# Side-chain substitutions in a minibinder against a Klebsiella IclR-ED domain

The starting design was a 79-residue minibinder that laid its third strand and first helix against an IclR-ED domain-containing protein from Klebsiella pneumoniae.

Target sequence: MGSGCPFSVPPGRLWLASLPEAECETVLQRITREQRTPYTVTDIASLMEKIAQVRRQGYATIEQEFEIGMLVLAVPLTDREGTWWGALSLTSHQSRTSLEALCRDHLDLLYSAQAMLVG

Starting binder sequence: DDVRLRVDVGDGWPYPFSLEFIGKDIPLTLQISFPGISDESFELVRRIIRLLARYMGAPPEITEEALRLLREERERRRQ

Predicted complex (target, then binder):
């Protein structure tokens, strides 16, 4: 598989959430889980819990895991058959906004883009 | 009022490439990332790019540049 580190970036976390739970855990065990910031979640049990939350809510949030102060909100892009196709991410900074505000103000846009693919 | 455009190409899945609209007055970046584009999906991605550009207030020349870069990345991947 690729050498990328998908667990701490929004497209990767969304992709992991698309996998069966056992396959997701296997992928996490195989990759290097680099601690990019003090806030990067690298523990597999904790990552599996965050990924389960992504499955339940239908979007991912990442708070400071890739860069200090960085806030990310993202949705998966899948085709009508449910096949993983891509991701749409929205990034801002905690000095200017909050994760709650990003979700409140922008999730509708992200959902609108999702809807275009299942049309 | 300027919206900037950035294209990133990565090695790892799911990041073979991505396209970003980067706002200046609103510190907000919208990014679409994808592993590849089928012919059927290409038109849908173009529609999403136009939606994002409209949301960001991107001028028409930035929107058309984004569509051109998407087409070029698709062609590069097919080679």

The strand formed backbone hydrogen bonds with target Ala87, Ser89, Thr91 and Ser92. The helix covered a largely hydrophobic patch including target Leu109, Ala113, Met116 and Leu117, while binder Trp13 and Tyr15 reached target Trp15 and Pro11, respectively. All structures and outcomes described here were computed, and none was tested by experiment.

## Round 1: Gln31 to Glu and Leu44 to Gly

Binder Gln31 paired its backbone with target Ser89, and Leu44 lay against target Leu117. Substituting both was predicted to be neutral, so the starting design stayed. Glu31 paired with target Ala87 instead and touched Pro11, while Gly44 made little contact. New interactions, including a salt bridge from binder Glu40 to target Arg80, brought no net gain.

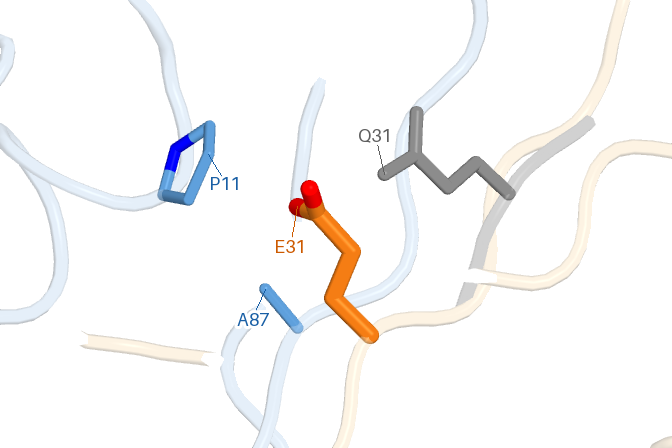
Gln31 to Glu beside target Pro11 and Ala87, with the old binder overlaid on the new pose (old side chain gray, new orange, target blue). Each close-up shows one of several predicted models, with close polar atoms joined by dashes; some don't hold up in repeat predictions, and the text doesn't count them.

## Round 2: Leu44 to Gly

The leucine against target Leu117 was now replaced alone. This was predicted to be beneficial and gave the best design so far. Gly44 only grazed target Met116 and Leu117, but binder Ile26 reached target His106, and Ser33 bonded to target Trp85 instead of Ala87. Removing bulk may have let the binder settle differently, a benefit that Glu31 had apparently offset.

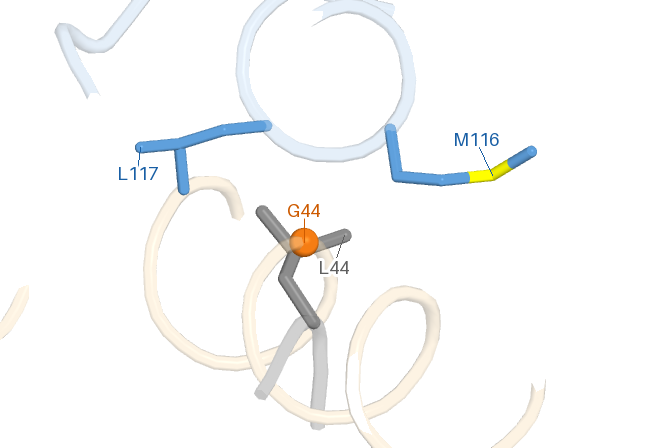
Leu44 to Gly beside target Met116 and Leu117.

## Round 3: Leu28 to Ile and Ser33 to Ala

Binder Leu28 touched target Leu90 and Leu109, while Ser33 hydrogen-bonded to the backbone of target Trp85. With both substitutions, binding became more likely by the model, and they were kept. Ile28 contacted target Leu88 and Leu90, and Ala33 preserved the backbone pairing. Isoleucine's preference for strands may have helped, although neither change was tested alone.

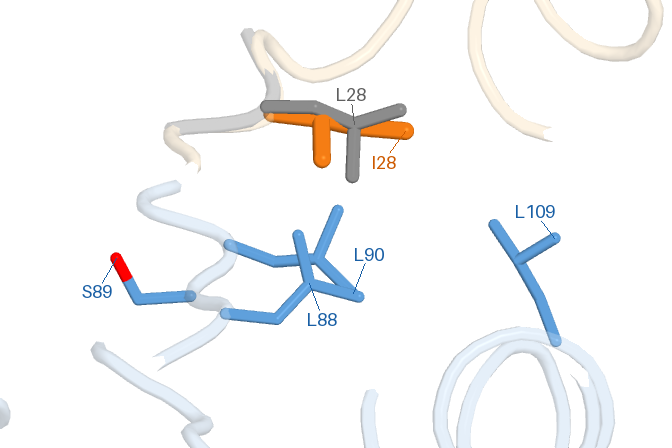
Leu28 to Ile among target Leu88, Ser89, Leu90 and Leu109.

## Round 4: Gln31 to Glu and Ser41 to Phe

Binder Gln31 now touched target Pro11 and paired with Ala87; Ser41 hydrogen-bonded to target Asp79 and touched Trp85. The pair was predicted to be deleterious and was dropped. Glu31 kept the same contacts, whereas Phe41 gave up the hydrogen bond and reached target Leu117. Binder Val45 lost target Trp85. The first two rounds suggested that a negative charge at 31 contributed.

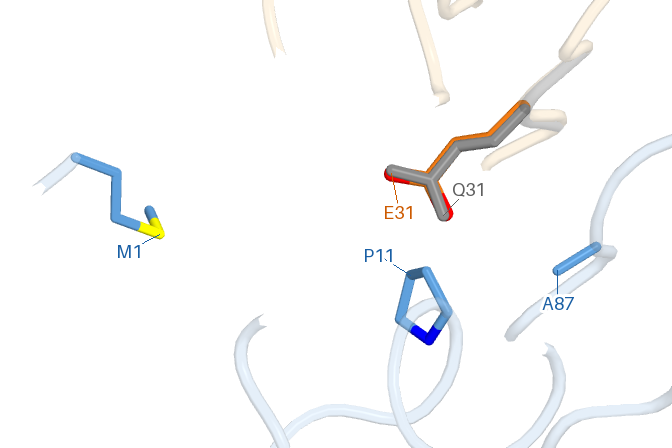
Gln31 to Glu with target Met1, Pro11 and Ala87.

## Round 5: Leu51 to Ile and Leu52 to Val

On the binder helix, Leu51 met target Leu109, Ser112 and Ala113, and Leu52 met target Leu88. The model rated these substitutions neutral, and neither was retained. Ile51 contacted target Ala113 and Met116, and Val52 still reached Leu88, probably trading one adequate hydrophobic fit for another.

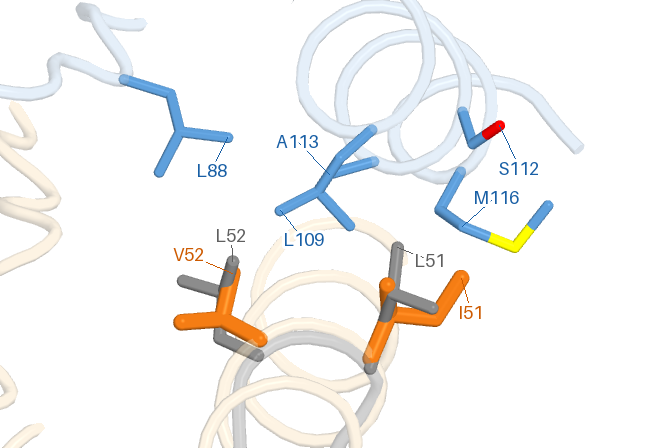
Leu51 to Ile and Leu52 to Val with target Leu88, Leu109, Ser112, Ala113 and Met116.

## Round 6: Pro35 to Arg

Binder Pro35, in a loop, rested on target Thr83 and Trp85. Arginine left predicted binding about the same and was not adopted. The pose shifted, with Arg35 touching target Trp84 and pairing with Trp85. New backbone bonds along the strand may have been balanced by binder Ile26 losing target Leu90, Ser92 and His106.

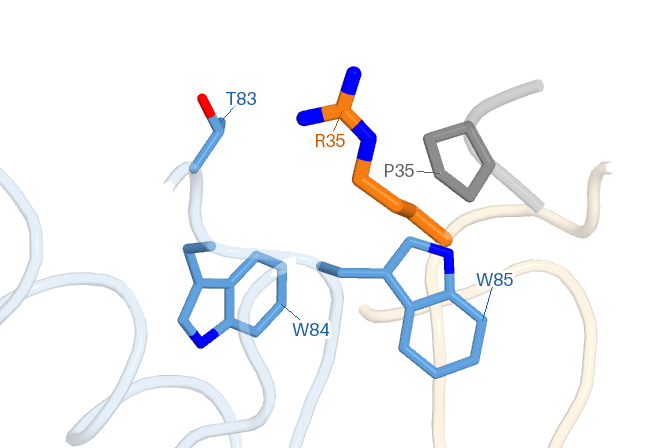
Pro35 to Arg near target Thr83, Trp84 and Trp85, with the old binder overlaid on the new pose.

## Round 7: Pro27 to Gly and Ser41 to Gln

Binder Pro27 only brushed the target strand, and Ser41 contacted target Asp79 and Trp85. These substitutions were predicted to be beneficial, and both were carried forward. Gly27 paired with target Thr91, binder Asp25 gained backbone bonds to target Ser92 and Arg96, and Gln41 kept only the Trp85 contact. Proline lacks a backbone amide hydrogen, so replacing it plausibly extended the pairing, though Gln41 may also have contributed.

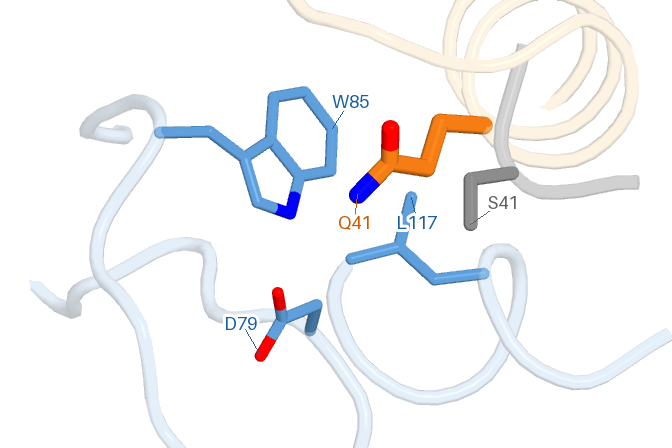
Ser41 to Gln with target Asp79, Trp85 and Leu117.

## Round 8: Leu30 to Gly and Arg47 to Glu

Binder Leu30 lay on target Leu88, while Arg47 bonded to the backbone of target Met116 and touched Gly119. The variant was less likely to bind, by the model, and was discarded. Both new residues made scant contact. Glycine removed hydrophobic packing, and glutamate could not donate arginine's hydrogen bond; either loss could have been responsible.

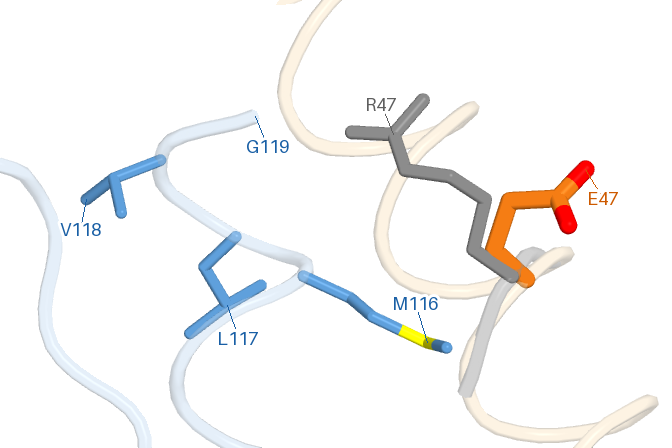
Arg47 to Glu beside target Met116, Leu117, Val118 and Gly119.

## Round 9: Leu30 to Ile

The binder leucine on target Leu88 was next exchanged for its isomer. The predicted effect was neutral, so leucine remained. Ile30 touched target Leu77 as well as Leu88, but binder Ile26 and Leu52 each lost a contact, perhaps cancelling the gain.

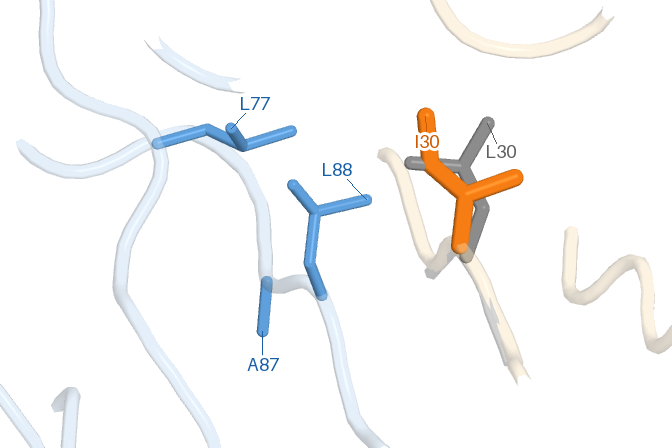
Leu30 to Ile with target Leu77, Ala87 and Leu88.

## Round 10: Leu30 to Ile and Gln41 to Phe

Binder Leu30 and Gln41 touched target Leu88 and Trp85, respectively. Replacing both made no clear difference to the prediction, and neither change was kept. Ile30 moved to target Leu77, while Phe41 spread across target Leu77, Thr78, Asp79, Trp85 and Leu117. Losses elsewhere, including binder Ile32 on target Trp85, may have offset this.

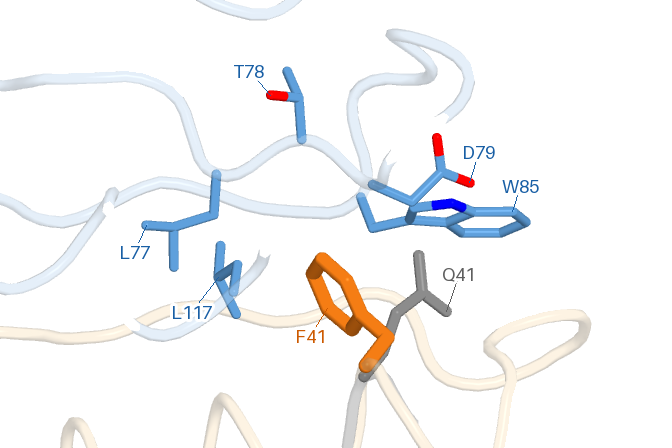
Gln41 to Phe among target Leu77, Thr78, Asp79, Trp85 and Leu117.

## Round 11: Gly27 to Leu and Thr29 to Asn

Binder Gly27 and Thr29 paired with target Thr91 and Ser89, respectively. The substitutions were predicted to be neutral and were set aside. Both pairings survived, suggesting that these positions worked through their backbones and that glycine itself was unnecessary at 27.

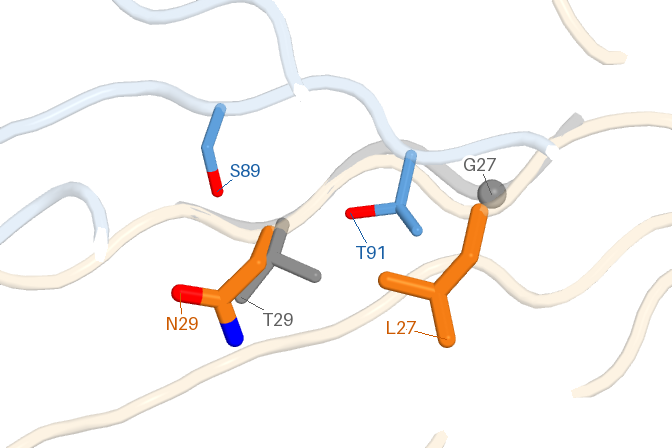
Gly27 to Leu and Thr29 to Asn opposite target Ser89 and Thr91.

## Round 12: Tyr15 to Arg and Leu51 to Trp

Binder Tyr15 rested on target Pro11, and Leu51 on target Leu109, Ser112, Ala113 and Met116. The model judged this combination deleterious, and it was abandoned. Arg15 found no stable partner, while Trp51 reached the same residues as leucine. Losing the ring against proline, or crowding the helices with tryptophan, could explain the result.

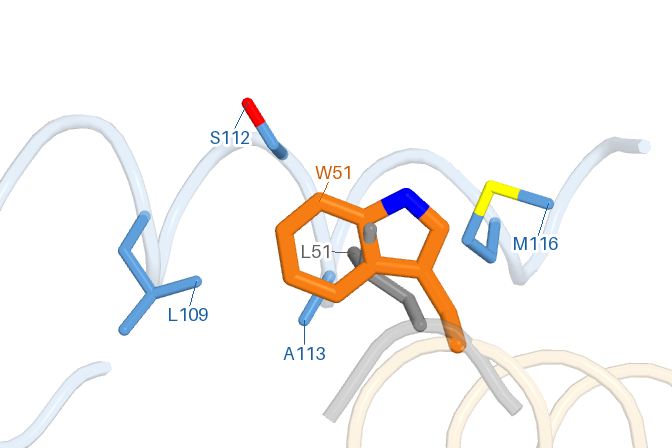
Leu51 to Trp against target Leu109, Ser112, Ala113 and Met116.

## Round 13: Gln41 to Phe

Binder Gln41, on target Trp85, was now substituted alone. Binding was about as likely as before, by the model, so glutamine stayed. Phe41 added target Thr78, Asp79 and Leu117, but binder Ile32 again lost target Trp85. The ring seemed to redistribute packing without improving it.

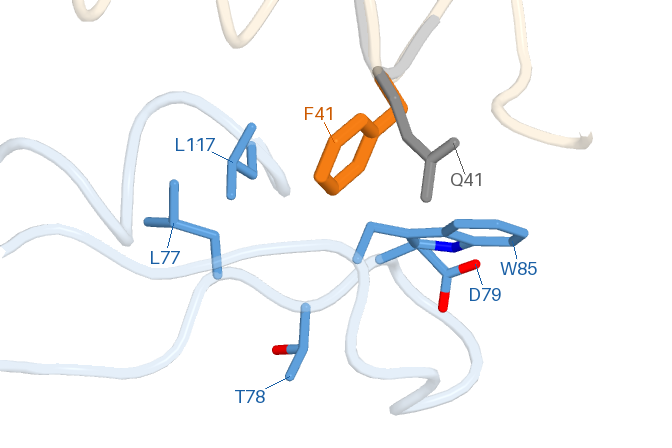
Gln41 to Phe with target Leu77, Thr78, Asp79, Trp85 and Leu117.

## Round 14: Gln41 to Phe and Ile48 to Met

Binder Gln41 touched target Trp85, and Ile48 sat against target Ala113, Met116 and Leu117. This pair proved neutral in the prediction and was not retained. Phe41 packed as in round 13, and Met48 additionally reached target Leu77. Binder Ile32 and Val45 both lost target Trp85, possibly the cost of the extra bulk.

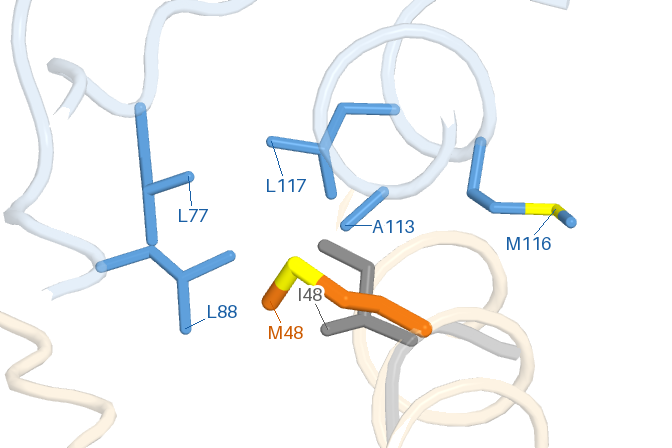
Ile48 to Met among target Leu77, Leu88, Ala113, Met116 and Leu117.

## Round 15: Trp13 to Tyr and Ile32 to Met

Binder Trp13 contacted target Cys5, Pro6, Gly12 and Trp15, while Ile32 touched target Trp85. No real change in binding was predicted, and the best design so far stood. Tyr13 met target Met1 and Trp15, and Met32 kept Trp85. Preserving aromatic and hydrophobic character was apparently sufficient.

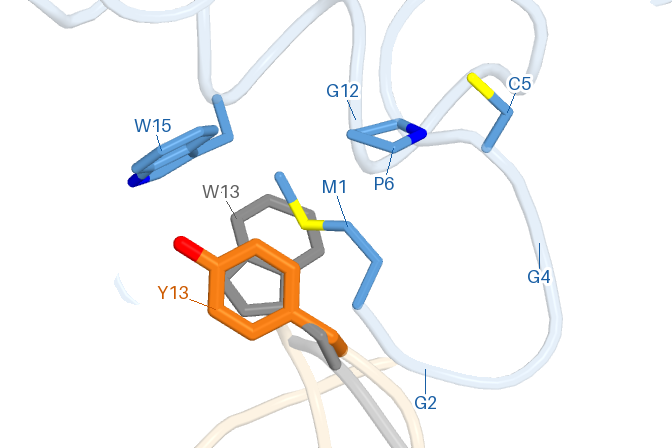
Trp13 to Tyr near target Met1, Cys5, Pro6, Gly12 and Trp15.

## Round 16: Pro35 to Arg

By now, binder Pro35 had no persistent contact with the target. Arginine was predicted to be neutral and was not kept. It found no stable partner either, which probably explained the indifference.

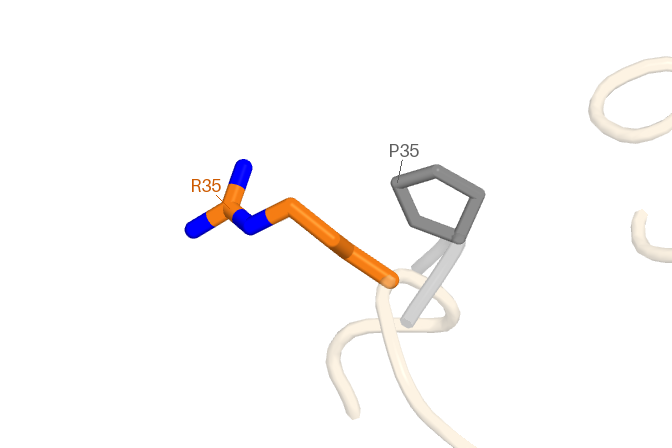
Pro35 to Arg, with no target residue near enough to show.

## What the predictions favor

The best design overall came from round 7 and carried Pro27 to Gly, Leu28 to Ile, Ser33 to Ala, Ser41 to Gln and Leu44 to Gly. By the model, it was far more likely to bind than the starting design, and its interface was predicted with confidence.

Final binder sequence: DDVRLRVDVGDGWPYPFSLEFIGKDIGITLQIAFPGISDEQFEGVRRIIRLLARYMGAPPEITEEALRLLREERERRRQ

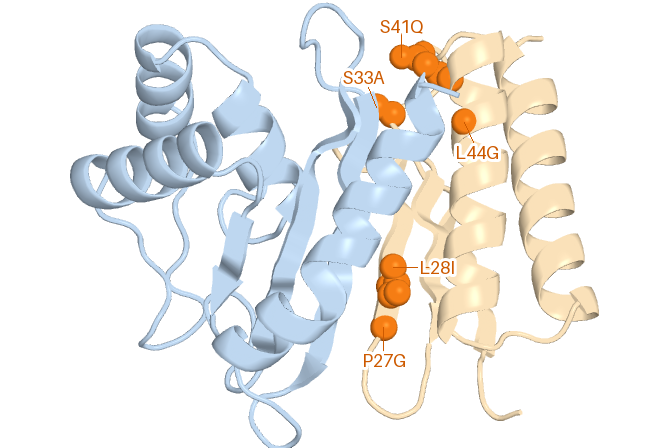
The final complex, with the target pale blue, the binder pale orange and side chains that differ from the start as orange spheres.

The predictions favor a binder whose positions 27, 29, 31 and 33 pair their backbones with target Thr91, Ser89, Ala87 and Trp85. Between them, aliphatic side chains at 28, 30 and 32 cover target Leu90, Leu88 and Trp85. On the binder helix, medium-sized hydrophobic residues at 48, 51 and 52 suit the patch around target Leu88, Leu109, Ala113 and Met116, with glycine preferred to leucine at 44. Binder Arg47 and Tyr55 supply hydrogen bonds to target Met116 and His106, respectively, and aromatic rings at 13 and 15 cover target Trp15 and Pro11.

The predictions argue against glutamate at binder position 31 and, less directly, proline at 27. Gly30 with Glu47, and Arg15 with Trp51, were unfavorable as pairs, so the individual culprits remain unknown. Larger side chains at 41 and 48 widened contact with the target but brought no predicted benefit.